# Designing a minibinder for protein YceI

Target, YceI from Betaproteobacteria: MTSRILKSTGTAFAAVLLTFNAHAVEYKAIDAAKSNVAFSYKQMGVGMDGKFKKFSAQLNFDPTKPAAAKATLEIDLASIDTGSSEADQEVTGKSWFHTAAFPKAVFVSNQIKQTAANQFEVAGKLTIKGQTKDISFPLKQTAQGNVGMFNGSFVMRRADFNIGEGMWAKFDTVANEVQVNFQITALASK

Starting binder: MTKQEFAEFVARQILRKILKDKKENGLDSEETYFVEVDGKSYEVGQKDLEAFEEVVKKLKEKYLN

A model of the two together, with the target as the first chain:
Amino acid sequence: MTSRILKSTGTAFAAVLLTFNAHAVEYKAIDAAKSNVAFSYKQMGVGMDGKFKKFSAQLNFDPTKPAAAKATLEIDLASIDTGSSEADQEVTGKSWFHTAAFPKAVFVSNQIKQTAANQFEVAGKLTIKGQTKDISFPLKQTAQGNVGMFNGSFVMRRADFNIGEGMWAKFDTVANEVQVNFQITALASK
Amino acid sequence: MTKQEFAEFVARQILRKILKDKKENGLDSEETYFVEVDGKSYEVGQKDLEAFEEVVKKLKEKYLN
Repeated sequence: MTSRILKSTGTAFAAVLLTFNAHAVEYKAIDAAKSNVAFSYKQMGVGMDGKFKKFSAQLNFDPTKPAAAKATLEIDLASIDTGSSEADQEVTGKSWFHTAAFPKAVFVSNQIKQTAANQFEVAGKLTIKGQTKDISFPLKQTAQGNVGMFNGSFVMRRADFNIGEGMWAKFDTVANEVQVNFQITALASK
Repeated sequence: MTKQEFAEFVARQILRKILKDKKENGLDSEETYFVEVDGKSYEVGQKDLEAFEEVVKKLKEKYLN
């Protein structure tokens, strides 16, 4: 009687580990049409959202040497789009961003650590409305050929930056926490 | 901005969000109501109307009385 020998080969796909190319990649331009900087928050318990239509980023990134990486993001705050021109006008005004005096939000990284395959922890300084705070957030990289996609999210507290003053200052109308989600699509220089 | 204007501004932003979500995602019930925004009438579901009325009540309590 010929028994079927189950050669569970354990052809464990260790060979998958050998396909990584460890090169420093500089991203010189973002693809704005395939990038997004969005936010959401609670107003009286209702989920509100918006986006920024104008921003730029610079990334120098080698996934095998994340400690040498540098990332910056600049957001033109007047490009805010909440879906309501009345709200956009209020949010760019003195009680909120005061974009006439503080036109940009700026993030500059100071540390990037790998936490898993294609996952990193980014730390740096966020400056809005003249206030600078340390933030950190997870970053997920997806790369295909010369296109890199970088997804991240973090929670900021608007009071840390004096965003929403006067009658807006209490958190029972607009919550303190703002969820930021971004996707930056960029072309590698090589 | 007066307290009245502030409460009305907040209410309008919330109502606009509710109307946008319903336009994109459909109504939440078979029972529907009409609300007016900027002279135009919009259809909302029962749960959305109840949520909006609770917001208006809270704003009146906090800022108008």

Every structure and binding outcome here is a prediction from a modeled complex, and none is measured.

## Step 1

What does p.Val10Lys + p.Tyr63Glu do to the starting binder?

Result: It ranks far lower, so the start remains the reference, the best design so far. Binder Val10 in helix 1 rests against target Gln43, Trp168 and Thr173, and binder Tyr63 in helix 2 against target Met167. Charges probably suit these snug sites poorly, though the variant cannot be placed reliably on the target.

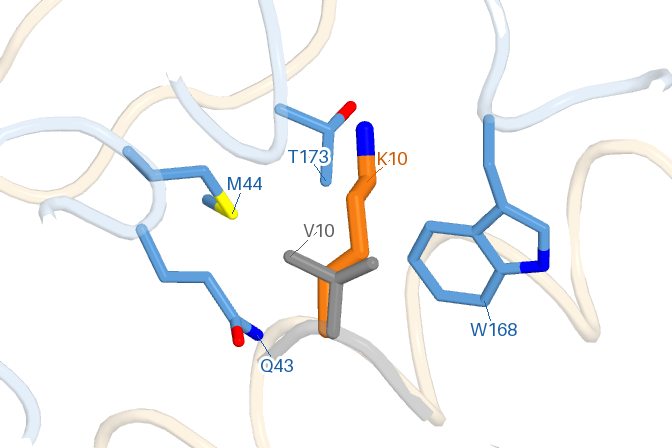
The p.Val10Lys site, with the old side chain gray, the new one orange, and target Gln43, Met44, Trp168 and Thr173 blue. Only one of the repeated predictions is pictured each time, with dashes for its possible hydrogen bonds; the description keeps to bonds found in a majority of the models.

## Step 2

How does p.Phe6Val + p.Tyr63Gly fare?

Result: Predicted binding is reduced, and the reference stays. At binder position 6, valine still meets target Met167 and Trp168 but misses Thr173, while binder Gly63 loses hold of target Met167. Removing both rings probably leaves this nonpolar patch less covered.

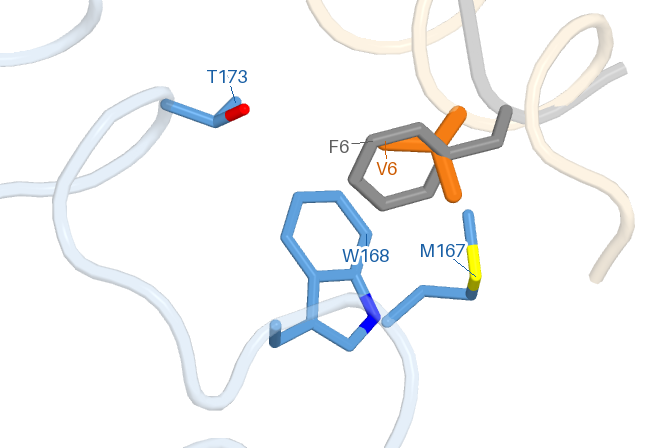
The p.Phe6Val site with target Met167, Trp168 and Thr173.

## Step 3

What follows from p.Ile14Val + p.Glu30Gly?

Result: Predicted binding is essentially unchanged, and neither edit is kept. Binder Val14 trades target Gln43 for Met44 and retains Val46, suggesting that a smaller branched side chain fits too. The binder's loop position 30 has no lasting target contact either way.

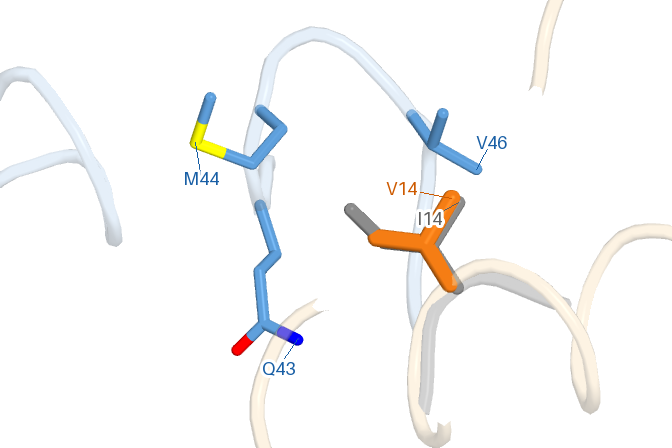
The p.Ile14Val site with target Gln43, Met44 and Val46.

## Step 4

Where does p.Phe9Leu + p.Gln13Arg rank?

Result: Far lower, so the reference stands. Binder Leu9 keeps phenylalanine's partners, target Glu86, Glu90 and Trp168. Binder Gln13 hydrogen-bonds to target Ser84 and Glu86, whereas arginine bonds to target Tyr41 and Gln43. Either the redirected bonds or the missing ring could be responsible.

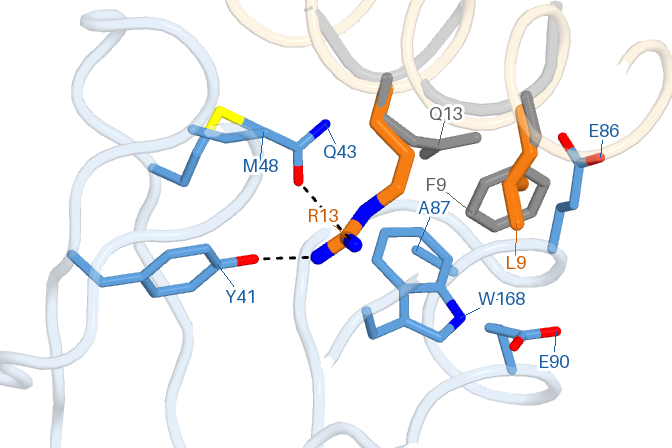
The p.Phe9Leu + p.Gln13Arg sites with target Tyr41, Gln43, Glu86, Glu90 and Trp168.

## Step 5

What is the effect of p.Ala51His + p.Lys62Met in helix 2?

Result: Predicted binding is improved, making this the new reference. Binder position 62 gives up its salt bridge to target Asp172, but methionine lies against target Lys170, Asp172 and Thr173, and its backbone hydrogen-bonds to that lysine. Binder His51 only grazes target Val46. Methionine's broader contact is a plausible cause, although the edits are not tested separately.

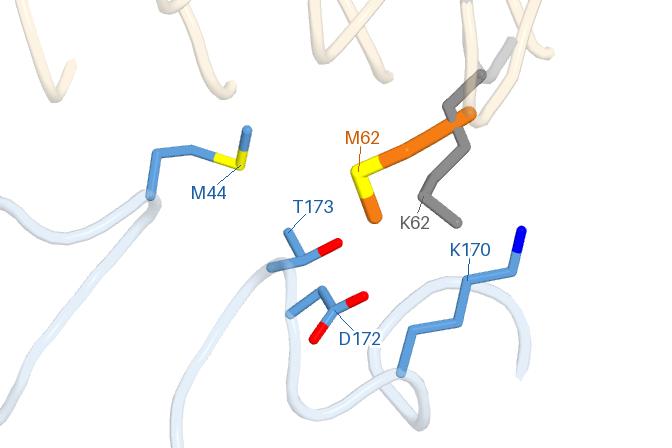
The p.Lys62Met site with target Met44, Lys170, Asp172 and Thr173.

## Step 6

How does p.Thr2Asn + p.Val10Met + p.Lys20Tyr compare?

Result: It is far inferior by the score and is dropped. Binder Met10 meets the same target residues as valine (Gln43, Met44, Trp168 and Thr173), but its length may crowd them. Binder positions 2 and 20 make marginal contact at most, and binder Met62 loses its backbone hydrogen bond.

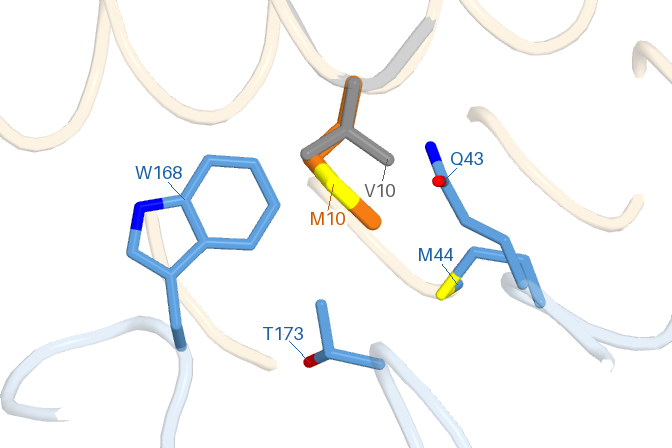
The p.Val10Met site with target Gln43, Met44, Trp168 and Thr173.

## Step 7

What happens with p.Met1Tyr + p.Lys17Ser?

Result: Predicted binding is greatly reduced, and the reference holds. Binder Lys17 lies along target Val46, Gly47 and Met48, hydrogen-bonding to the glycine's backbone. Serine keeps that bond and the methionine contact but seems too short to cover the strand. A new hydrogen bond from binder Tyr1 to target Glu90 does not rescue the pair.

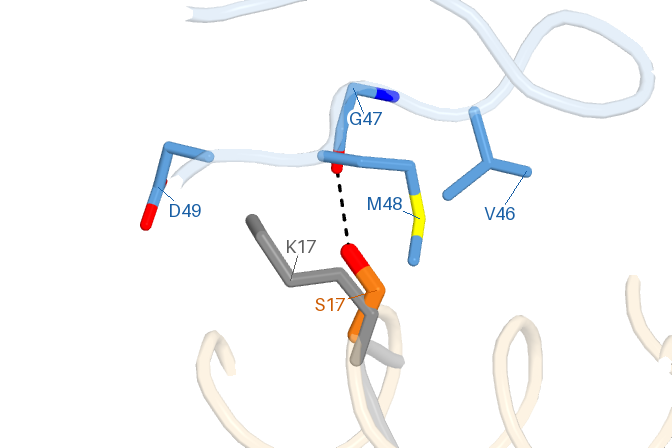
The p.Lys17Ser site with target Val46, Gly47, Met48 and Asp49.

## Step 8

What comes of p.Phe9Ala + p.Val10Asn + p.His51Tyr?

Result: The variant ranks far lower and is discarded. Its placement is too uncertain to read new contacts. In the reference, binder Phe9 and Val10 both touch target Trp168, so truncating one and making the other polar plausibly dismantles a hydrophobic anchor.

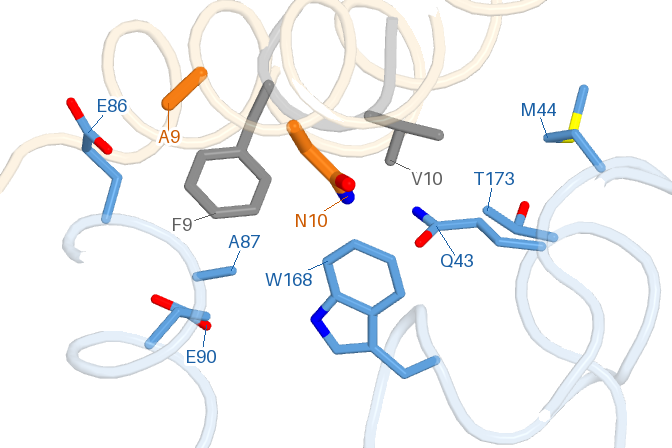
The p.Phe9Ala + p.Val10Asn sites with target Gln43, Met44, Glu86, Glu90, Trp168 and Thr173.

## Step 9

How does the binder respond to p.Ile14Tyr + p.Arg16Lys?

Result: Predicted binding is sharply reduced, so neither edit stays. Binder Tyr14 retains target Val46 but loses Gln43 and Met44, perhaps because the ring cannot fit where isoleucine does. Binder Lys16 preserves the salt bridge to target Glu86 and adds a hydrogen bond to target Ser84, making it the less likely cause.

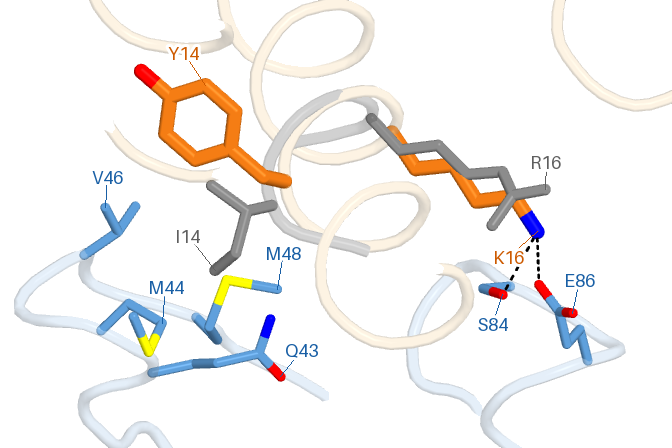
The p.Ile14Tyr + p.Arg16Lys sites with target Gln43, Met44, Val46, Ser84 and Glu86.

## Step 10

Where does p.Ile14Val + p.Leu19Ile land?

Result: It ranks higher and becomes the reference. Binder Val14 keeps target Gln43, Met44 and Val46, while binder position 19 stays off the interface. Elsewhere, binder Lys58 gains contact with target Asp172. These contacts do not clearly explain the gain, and the same valine edit belongs to a neutral pair in step 3.

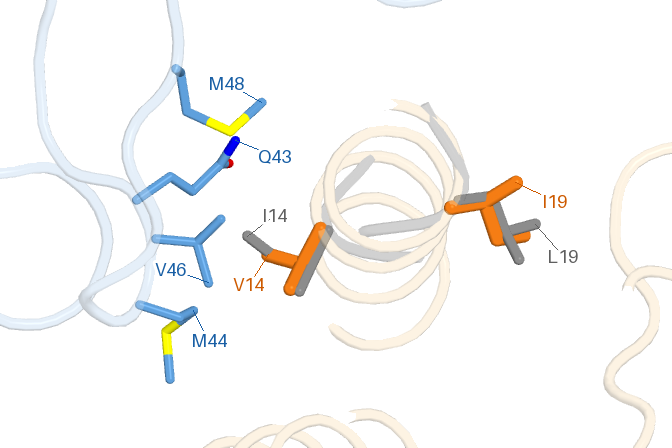
The p.Ile14Val + p.Leu19Ile sites with target Gln43, Met44, Val46 and Met48.

## Step 11

What does p.Gly45Pro + p.Asp48Leu change?

Result: The design is inferior by the score and is set aside. Neither binder position, in strand 2 and helix 2 respectively, engages the target before or after. Proline may strain the binder's own fold, but the interface offers no explanation.

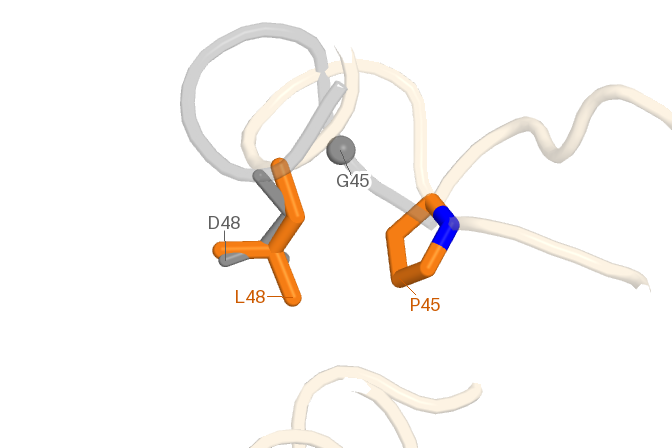
The binder's p.Gly45Pro + p.Asp48Leu sites, with no target residue near enough to draw.

## Step 12

What about p.Met1Leu + p.Val14Thr?

Result: Predicted binding is reduced, and the reference remains. Binder Thr14 still touches target Met44 and Val46 and now hydrogen-bonds to target Gln43. That bond may not repay the cost of stripping water from a hydroxyl beside nonpolar side chains. Binder position 1 remains peripheral.

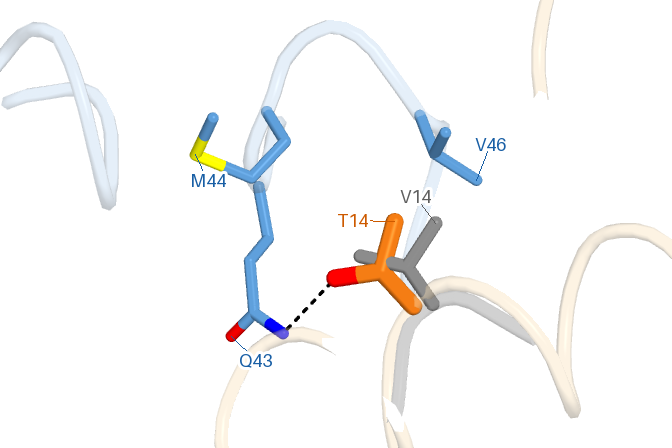
The p.Val14Thr site with target Gln43, Met44 and Val46.

## Step 13

How does p.Lys3Arg + p.Tyr63Arg rank?

Result: Far lower, and both edits are dropped. Binder Tyr63 leans on target Lys170 and hydrogen-bonds to target Thr173 and the Met167 backbone. Arginine keeps none of this, and neighboring binder Met62 also lets go of target Lys170, suggesting that the ring steadies this corner. Binder position 3 only brushes target Met167 in either form.

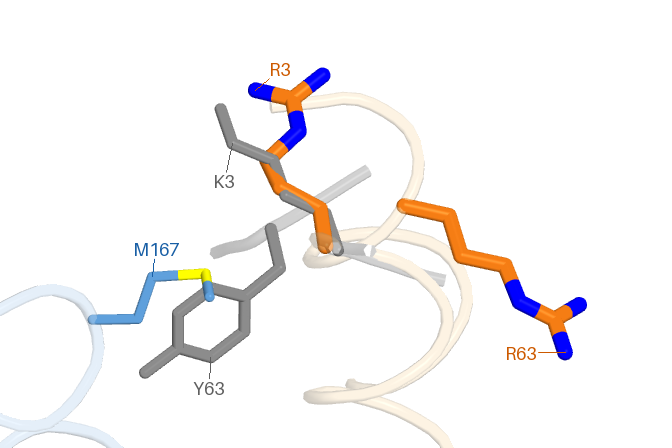
The p.Lys3Arg + p.Tyr63Arg sites with target Met167, the old binder overlaid on the new pose.

## Step 14

What does p.Ile18Leu + p.Phe34Pro + p.Val37Leu bring?

Result: The ranking is about level, so the reference is retained. Binder Leu18 just reaches target Val46, while binder positions 34 and 37 in strand 1 remain off the interface. Gains elsewhere, at target Ser84 and Glu86, may offset losses at target Gln43 and Asp172.

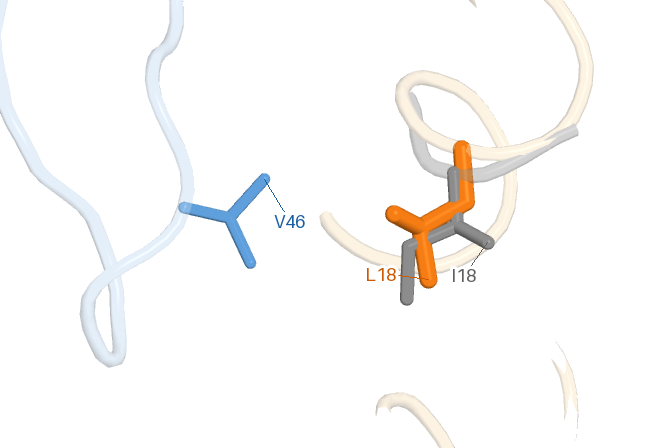
The p.Ile18Leu site with target Val46.

## Step 15

How does p.Val14Leu + p.Lys20His turn out?

Result: It ranks lower and is not kept. Binder Leu14 retains target Gln43, Met44 and Val46, but binder Lys17 loses its hydrogen bond to target Gly47, so leucine's shape may displace its neighbors. Binder position 20 also loses a faint contact with target Asp49.

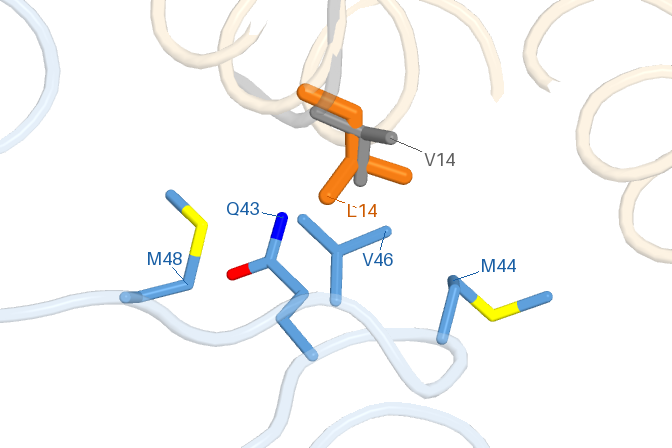
The p.Val14Leu site with target Gln43, Met44, Val46 and Met48.

## Step 16

What is the outcome of p.Met62Asp + p.Tyr63Leu?

Result: Predicted binding is greatly reduced, leaving the reference in place. Where binder Met62 nestles against target Lys170 and Asp172, aspartate puts one negative charge beside another, probably causing repulsion. Binder Leu63 also loses tyrosine's target contacts, including its hydrogen bonds.

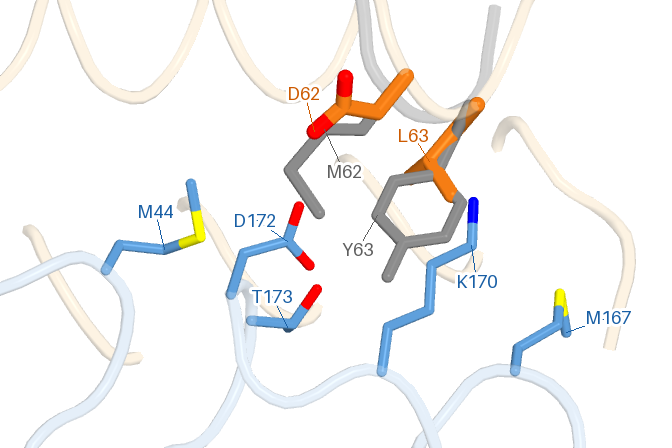
The p.Met62Asp + p.Tyr63Leu sites with target Met167, Lys170, Asp172 and Thr173.

## Step 17

How does p.Leu59Ile + p.Met62Asp perform?

Result: By the score it is far inferior, and it is discarded. Binder Asp62 again faces target Asp172, this time with binder Tyr63 intact, which supports the repulsion idea. However, binder Ile59 only skims target Met44, which leucine contacts fully, so both edits may contribute.

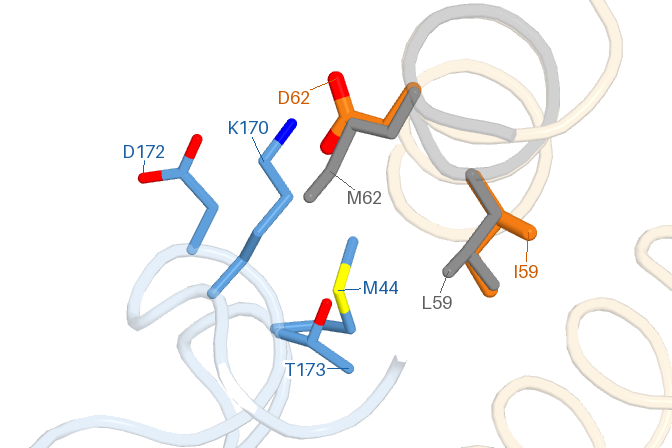
The p.Leu59Ile + p.Met62Asp sites with target Met44, Lys170, Asp172 and Thr173.

## Step 18

What happens with p.Lys23Leu + p.Glu31Pro + p.Val37Leu?

Result: The design is superior by the score and becomes the reference. None of these binder positions, in helix 1, a loop and strand 1, holds a target contact before or after. Binder Arg16 gains a hydrogen bond to target Ser84, but it also does so in the neutral step 14. The contacts leave the gain unexplained, though a steadier binder fold is possible.

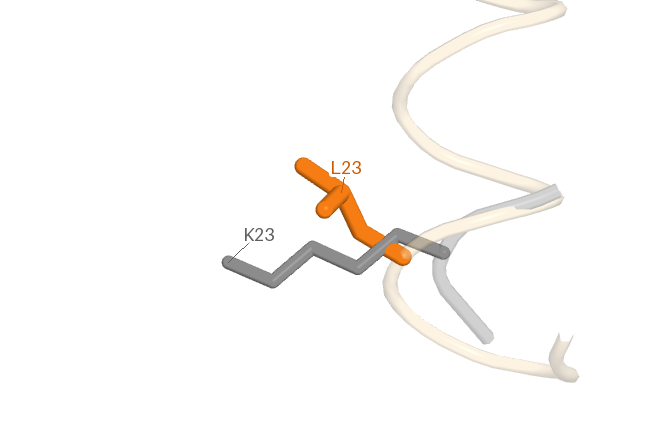
The binder's p.Lys23Leu site, with no target residue near enough to draw.

## What YceI wants from a binder

The step 18 design is the best overall and ranks far higher than the start. It carries p.Ile14Val + p.Leu19Ile + p.Lys23Leu + p.Glu31Pro + p.Val37Leu + p.Ala51His + p.Lys62Met.

Final binder: MTKQEFAEFVARQVLRKIIKDKLENGLDSEPTYFVELDGKSYEVGQKDLEHFEEVVKKLKEMYLN

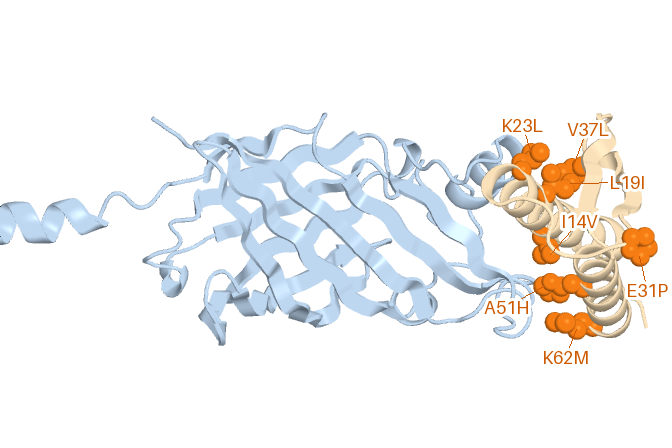
The final complex, with the target pale blue, the binder pale orange and side chains that differ from the start as orange spheres.

Because the edits come in groups, preferences at single positions are inferences. In binder helix 1, the predictions favor aromatic Phe6 and Phe9 and compact Val10 around target Trp168, with valine or isoleucine at binder position 14 against target Met44 and Val46. Alongside these, binder Arg12, Gln13 and Arg16 supply salt bridges and hydrogen bonds around target Ser84 and Glu86, and the long binder Lys17 covers target Val46 to Met48.

In helix 2, they favor binder Leu59 against target Met44, uncharged binder Met62 beside target Asp172, and binder Tyr63 at target Lys170 and Thr173.

On the binder, the predictions argue against removing the interface rings, placing polar or longer side chains at position 10, using tyrosine, threonine or leucine at 14, putting arginine at 13, shortening 17, or bringing a negative charge to 62.